Scientist: The target is a bacterial DUF3151 domain-containing protein: MAKDPSDVSAPDQENAGEGVVLADSSVISALSAQGREHFNDVAKDHLNSPLVWALLAEGALLTGSESSDMAAYSYASTGVFLGRQLLEEAGWEPGDTLLWQHLPNQGLIRAMRARAQAARRLGAEEESTQLWADLEELCPDLPQ

The starting minibinder is: SDEEEEIIKEFIKLLEKVDNPELVKENYEFYKKHGDTNPFFKRMAKEVKKLLKKFKKEKKKKK

The predicted pose of the binder on its target:
Amino acid sequence: MAKDPSDVSAPDQENAGEGVVLADSSVISALSAQGREHFNDVAKDHLNSPLVWALLAEGALLTGSESSDMAAYSYASTGVFLGRQLLEEAGWEPGDTLLWQHLPNQGLIRAMRARAQAARRLGAEEESTQLWADLEELCPDLPQ
Amino acid sequence: SDEEEEIIKEFIKLLEKVDNPELVKENYEFYKKHGDTNPFFKRMAKEVKKLLKKFKKEKKKKK
């Protein structure tokens, strides 16, 4: 019989704008320690990192050929798939945000952005528009 | 093209090193979905499927 008068529970406002922090910080430390010119060496030891895949995708977009855009789409999508696993591990729930201000979150966010950019280059405009909308909803502090 | 084959080869090599069967499965479903409209993604789906089968085989042997 659930007729208790506990009718209202106050929301936990202590972390209202902080959001979750993904477990994607070890690659940042490795890149800082070895330098970005050693990316290939660092990447091989952090292939479970969304940031690694985002960086691969961004590099492919800079090349700018049709085949490298397909590679970018593939790399970025892999980063997003890994990032969803990290979101689940971090306790993220649909409707929550994922803030750019936390460095370990930037890998997934950049992968989503690269995926949207690649999709548009490949002619998938509706997909790209939806991906940008999803990203803007997820990450309200995304830099311009 | 030869560039596309090299891209697929490198992608599969990286994906295998992640050693994440769920990731391989998600990649397969993704490329299968897109394979109808783009020969590159059709070829990618085929190669990722081979990798997915390889991981299922290796998982059985470890048990």

All structures and binding effects here are computed predictions rather than measurements.

In the first step, does the binder with valine 18 to glutamate retain less affinity than its parent, the best design so far?

Colleague: Yes, it is predicted to retain far less, so the parent stays. Val18, in helix 1, rests against the target's Leu47 and Asn48, while the variant has no reliable bound structure. A charge probably fits poorly beside that leucine.

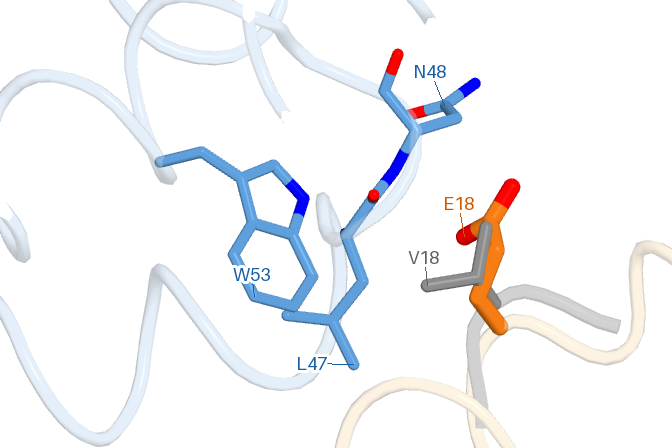
Valine 18 to glutamate near target Leu47, Asn48 and Trp53, with the old side chain gray, the new one orange and target residues blue. Dashes in these pictures mark polar contacts in a single prediction; some don't hold up in repeat predictions, and the text doesn't count them.

Scientist: Would isoleucine 7 to glutamine with phenylalanine 41 to threonine be a gain or a loss?

Colleague: A large predicted loss, and both are dropped. Ile7 in helix 1 meets target Ser67 and Ala71, and Phe41 in helix 3 meets target Tyr73 and Leu122. The variant cannot be placed with confidence. Losing hydrophobic surface may matter, but neither mutation can be blamed alone.

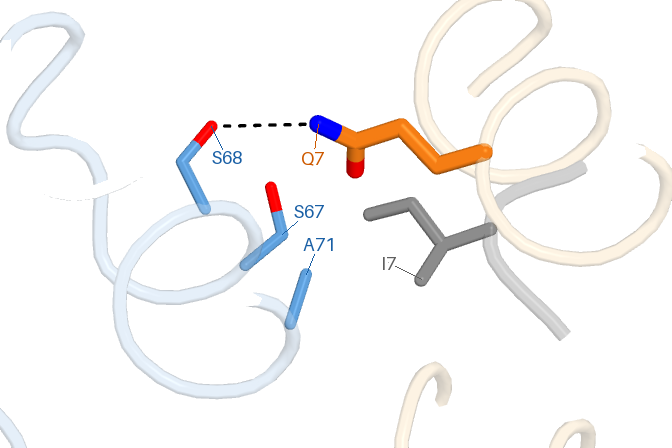
Isoleucine 7 to glutamine, near target Ser67, Ser68 and Ala71.

Scientist: If the parent acquires leucine 15 to arginine, phenylalanine 40 to tryptophan and phenylalanine 41 to aspartate, which way does binding move?

Colleague: Sharply downward in the prediction, so none is kept. Leu15 grazes target Trp53 and Thr78, Phe40 lies against target Met70, and Phe41 against target Tyr73 and Leu122. No dependable complex emerges, perhaps because the new charges sit near nonpolar surfaces.

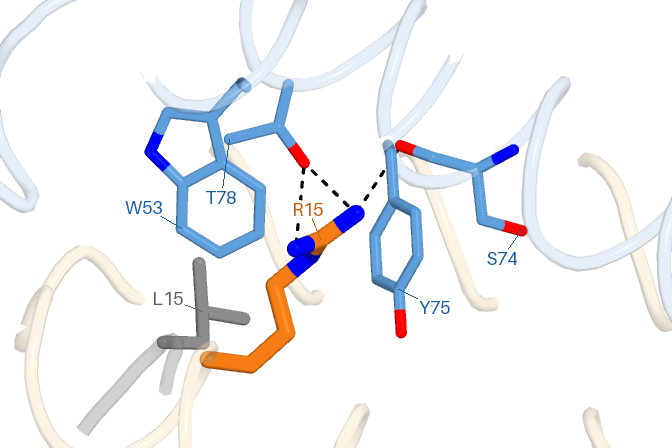
Leucine 15 to arginine, near target Trp53, Ser74, Tyr75 and Thr78.

Scientist: Would phenylalanine 41 to glutamine be expected to raise or lower binding?

Colleague: Raise it, according to the prediction, and this becomes the parent. The contacts don't explain why. Gln41 only brushes target Tyr73 and loses Leu122. Binder Glu4 gains target Met70, but binder Phe30 leaves target Ser77, and binder His34 loses its hydrogen bond to target Tyr73.

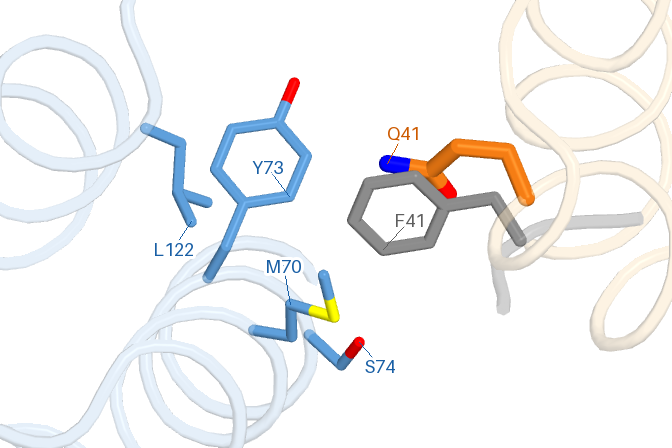
Phenylalanine 41 to glutamine, near target Met70, Tyr73 and Leu122.

Scientist: What happens to affinity when lysine 17 to arginine and valine 18 to alanine are introduced?

Colleague: Predicted affinity rises greatly, and both carry forward. Lys17 touches only target Leu47, whereas Arg17 also lies along target Lys44, hydrogen-bonds to its backbone and forms a salt bridge with target Asp45. Ala18 keeps the Leu47 contact, and its backbone hydrogen-bonds to target Asn48. The smaller residue may let helix 1 settle better, though this step cannot divide the credit.

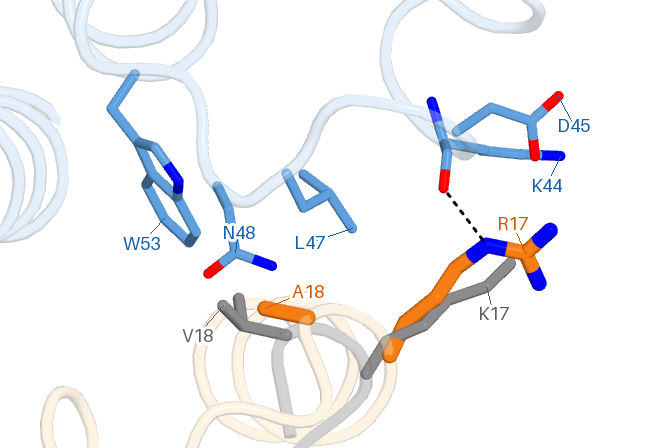
Lysine 17 to arginine and valine 18 to alanine, near target Lys44, Asp45, Leu47 and Asn48.

Scientist: Does a variant with tyrosine 31 to phenylalanine, histidine 34 to lysine and glutamine 41 to phenylalanine retain less affinity?

Colleague: No, it is predicted to hold more, and becomes the parent. In helix 2, Phe31 packs against target Ser74 where tyrosine makes a hydrogen bond. His34 has no stable contact, while Lys34 packs and hydrogen-bonds with target Tyr73 and forms a salt bridge with target Glu127. The restored Phe41 covers target Met70 and Tyr73. The charge pair plausibly helps, but the gain belongs to the set.

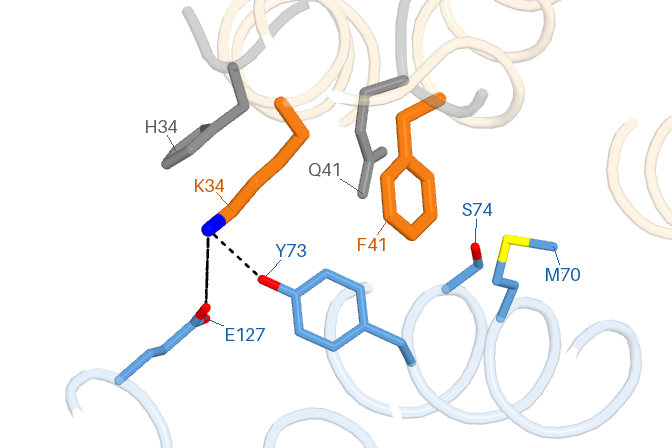
Glutamine 41 to phenylalanine and histidine 34 to lysine, near target Met70, Tyr73 and Glu127.

Scientist: Would phenylalanine 11 to lysine be a gain or a loss?

Colleague: Neither one, as modelled, so the parent stands. Phe11 in helix 1 sits against target Trp53, Ser74 and Tyr75. Lysine loses the tryptophan but keeps the others and hydrogen-bonds to target Ser74 and Thr78, which may compensate.

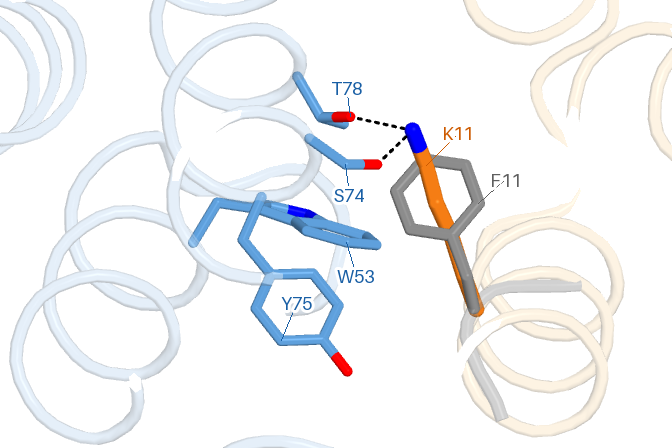
Phenylalanine 11 to lysine, near target Trp53, Ser74, Tyr75 and Thr78.

Scientist: Suppose the parent acquires glutamate 3 to lysine, isoleucine 7 to phenylalanine and leucine 23 to phenylalanine. Where does binding go?

Colleague: Far downward, by prediction, and all are discarded. Lys3 nearly loses the glutamate's contact with target Ser67. Phe7 leaves that serine, keeps target Ala71 and reaches Ser74 and Tyr75. Phe23 adds target Phe81 to Thr78 and Leu82. The larger rings may crowd the interface, but the contacts don't settle the cause.

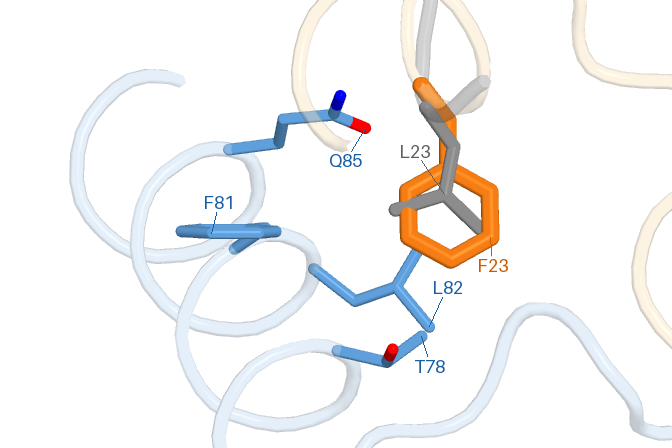
Leucine 23 to phenylalanine, near target Thr78, Phe81 and Leu82.

Scientist: Would phenylalanine 31 to methionine be expected to raise or lower binding?

Colleague: Neither; predicted binding is about the same, and Phe31 stays. Both side chains lean on target Ser74, suggesting that a flexible nonpolar chain can stand in for the ring.

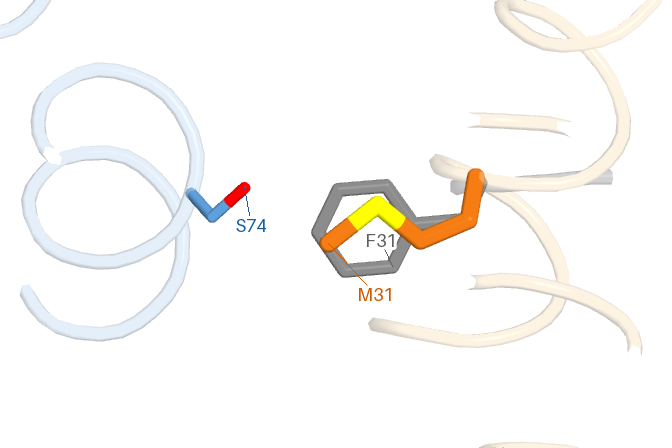
Phenylalanine 31 to methionine, near target Ser74.

Scientist: What happens with glutamate 26 to tyrosine, lysine 56 to arginine and lysine 61 to alanine?

Colleague: Computed affinity holds steady, and the parent remains. Tyr26 in helix 2 touches target Phe81 as glutamate does, while binder Asn27 and Phe30 lose that ring. Positions 56 and 61, in helix 3, make no lasting target contact before or after.

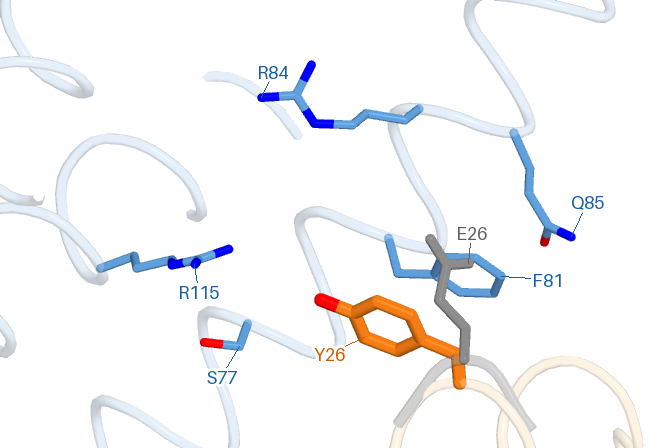
Glutamate 26 to tyrosine, near target Phe81, Arg84 and Gln85.

Scientist: Does the binder retain less affinity with glutamate 16 to aspartate, arginine 17 to lysine and phenylalanine 30 to leucine?

Colleague: No, it is predicted to retain about the same, so nothing carries forward. Position 16 stays off the interface. Lys17 still lies against target Lys44 and Leu47, without arginine's hydrogen bond or salt bridge. Leu30 keeps target Tyr73 and Phe81 but loses Ser77. The remaining packing apparently suffices.

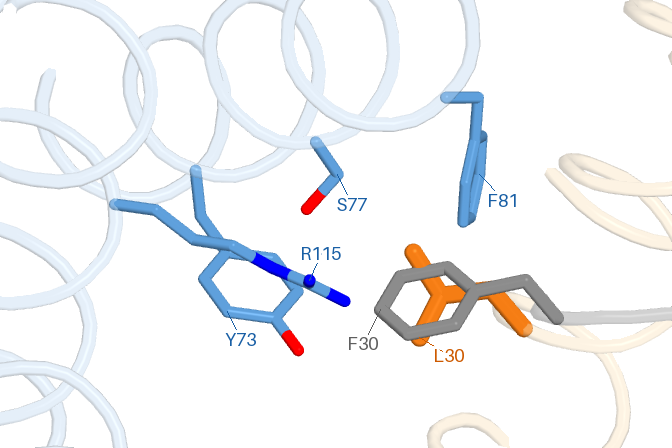
Phenylalanine 30 to leucine, near target Tyr73, Ser77 and Phe81.

Scientist: Would glutamate 26 to methionine, asparagine 27 to phenylalanine and asparagine 38 to tyrosine be a gain or a loss?

Colleague: A predicted loss, so they are set aside. Met26 stays on target Phe81. Phe27 spreads over target Ser77, Thr78 and Phe81 but gives up the hydrogen bond to Thr78. In the binder's loop, Tyr38 trades a faint touch on target Met70 for packing against target Leu122 and a hydrogen bond to its backbone. Added bulk may disturb the fit, though no single cause is clear.

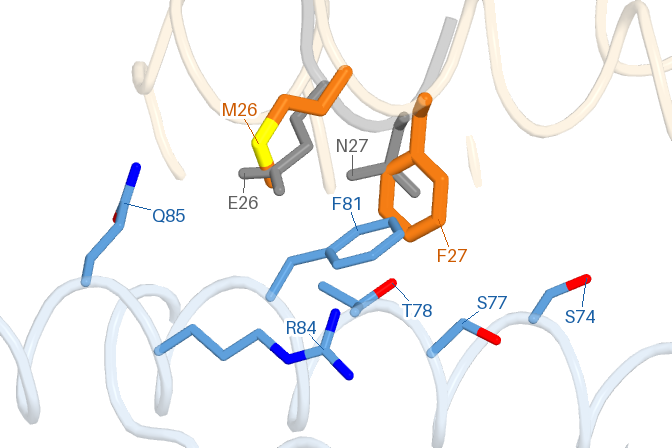
Asparagine 27 to phenylalanine and glutamate 26 to methionine, near target Ser77, Thr78 and Phe81.

Scientist: If the parent takes leucine 15 to methionine, lysine 34 to tyrosine and phenylalanine 41 to methionine, which way does binding move?

Colleague: Steeply downward, as computed, and the parent stays. Met15 preserves the contact with target Trp53. Tyr34 only skims target Tyr73 and Glu127, losing the hydrogen bond and salt bridge, and Met41 keeps target Tyr73 but loses Met70. That fits a useful role for Lys34 without isolating it.

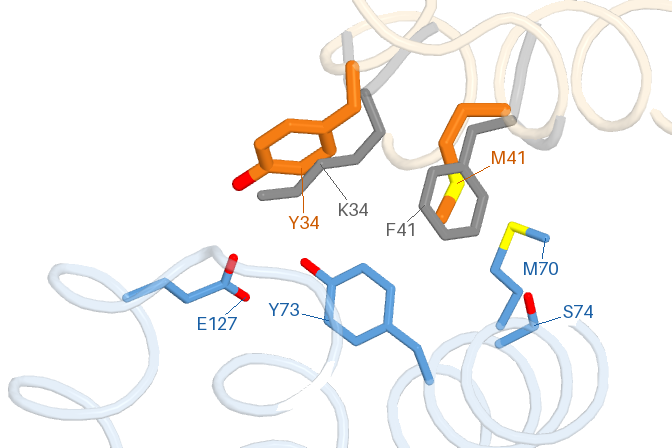
Phenylalanine 41 to methionine and lysine 34 to tyrosine, near target Met70, Tyr73 and Glu127.

Scientist: Would phenylalanine 11 to isoleucine with asparagine 27 to histidine be expected to raise or lower binding?

Colleague: Neither; predicted binding is about unchanged, and the parent stands. Ile11 keeps only target Tyr75, while His27 preserves the hydrogen bond to target Thr78 and the contact with Phe81. Binder Phe31 and Met44 gain packing nearby, possibly offsetting the lost ring.

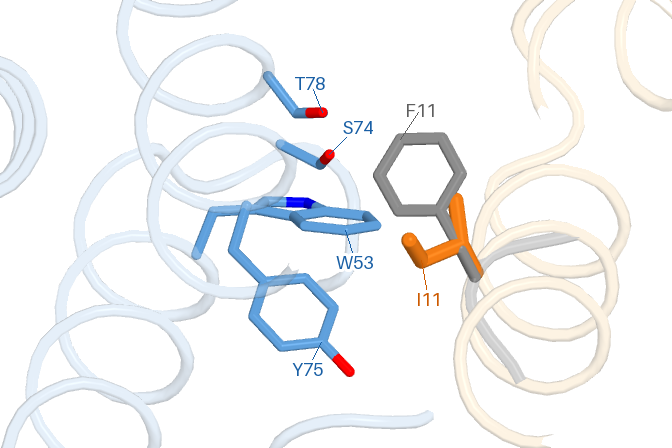
Phenylalanine 11 to isoleucine, near target Trp53, Ser74 and Tyr75.

Scientist: What happens to affinity when glutamate 4 to phenylalanine is introduced?

Colleague: Predicted affinity holds steady, and Glu4 remains. The ring, early in helix 1, keeps the glutamate's contact with target Met70 and adds Ser67, while binder Leu14 gains target Tyr75. Extra packing here seems to offer little.

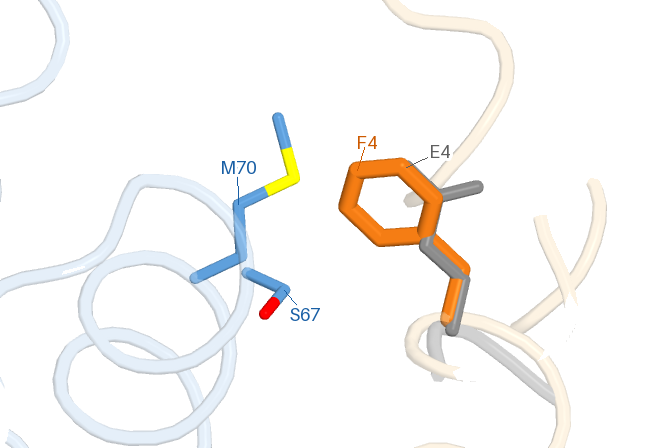
Glutamate 4 to phenylalanine, near target Ser67 and Met70.

Scientist: Does a variant with isoleucine 7 to valine, asparagine 27 to glycine and phenylalanine 40 to methionine retain less affinity?

Colleague: No, modelled affinity is about the same, and none is adopted. Val7 still meets target Ser67 and Ala71, and Met40 still meets target Met70. Gly27 loses the hydrogen bond to target Thr78 and hardly reaches Phe81, so that bond appears dispensable.

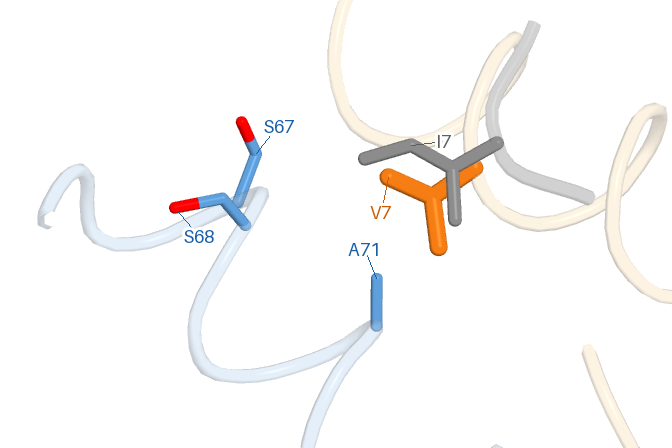
Isoleucine 7 to valine, near target Ser67, Ser68 and Ala71.

Scientist: Would arginine 17 to glutamine be a gain or a loss?

Colleague: Neither one, by prediction, so Arg17 stays. Glutamine keeps target Leu47 but loses Lys44 and the salt bridge to Asp45. This hints that binder Ala18 matters more in the earlier paired gain, although that mutation is never made alone.

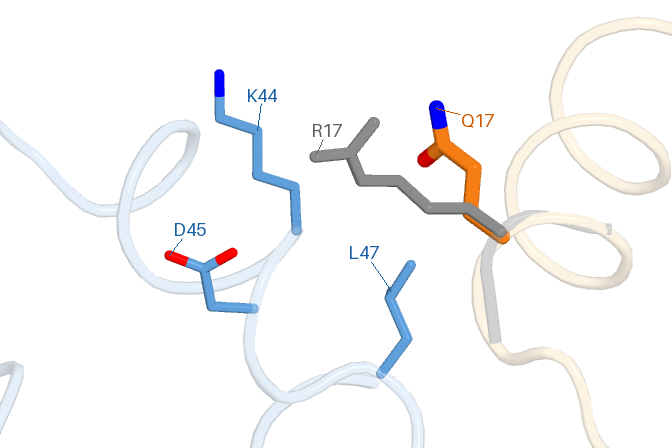
Arginine 17 to glutamine, near target Lys44, Asp45 and Leu47.

Scientist: If the parent acquires glutamate 26 to tyrosine and asparagine 27 to leucine, where does binding move?

Colleague: Probably nowhere; the prediction stays flat and the parent is kept. Tyr26 maintains contact with target Phe81. Leu27 leaves that ring and packs against target Thr78, perhaps making up for the missing hydrogen bond.

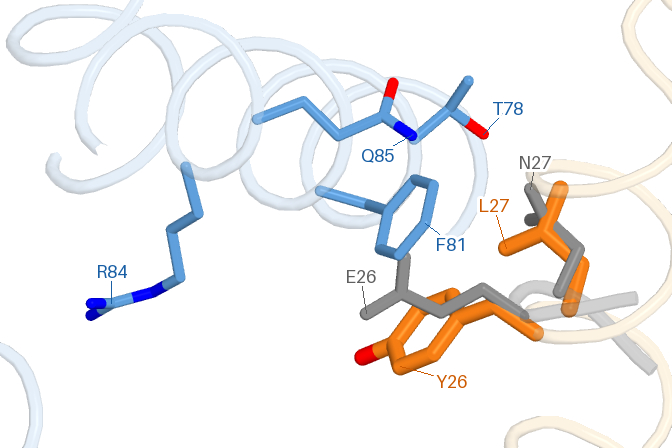
Glutamate 26 to tyrosine and asparagine 27 to leucine, near target Thr78 and Phe81.

Scientist: Would leucine 15 to valine with asparagine 38 to glutamine raise or lower binding?

Colleague: Neither is expected, and the parent remains. Val15 still reaches target Trp53. Gln38 brushes target Met70, as asparagine does, and also Glu66. These conservative mutations seem to preserve the fit.

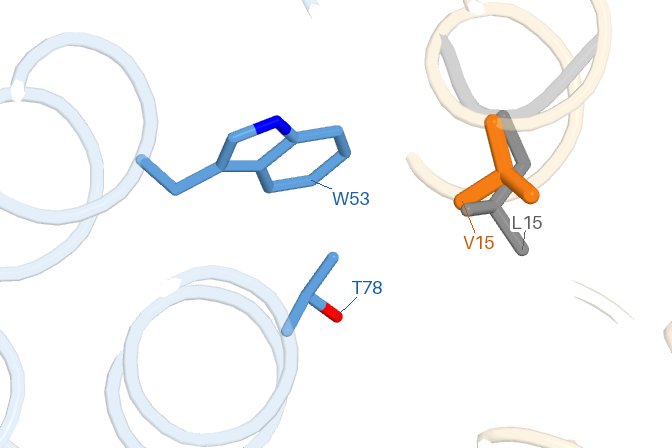
Leucine 15 to valine, near target Trp53 and Thr78.

Scientist: Which design is best overall?

Colleague: The one from the sixth step, predicted to bind far better than the start, with a confidently modelled interface. It carries lysine 17 to arginine, valine 18 to alanine, tyrosine 31 to phenylalanine and histidine 34 to lysine: SDEEEEIIKEFIKLLERADNPELVKENYEFFKKKGDTNPFFKRMAKEVKKLLKKFKKEKKKKK

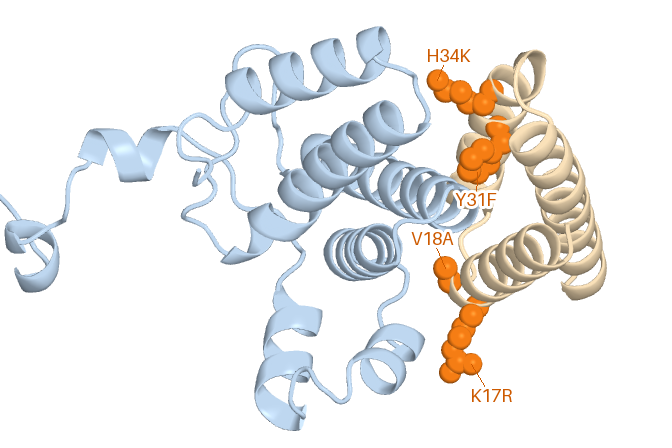
The final complex, with the target pale blue, the binder pale orange and side chains that differ from the start as orange spheres.

Scientist: What does this target want from a binder?

Colleague: The predictions favor a largely nonpolar face on helix 1: Ile7 or valine against target Ser67 and Ala71; binder Phe11, Leu14 and Leu15 around target Trp53; and a small Ala18 beside target Leu47 and Asn48. Position 17 accepts arginine, lysine or glutamine, and position 11 tolerates even lysine.

On helix 2, they favor Leu23 against target Thr78 and Leu82, nonpolar residues at 30 and 31 near target Tyr73 and Ser74, and binder Lys34 reaching target Glu127. Binder Phe40 and Phe41 cover target Met70, although glutamine at 41 does better in the starting design.

They argue most directly against glutamate at 18. With less certainty, because these mutations come in groups, they also disfavor phenylalanine at 7, 23 and 27, tyrosine at 34 and 38, glutamine at 7, arginine at 15, and threonine or aspartate at 41.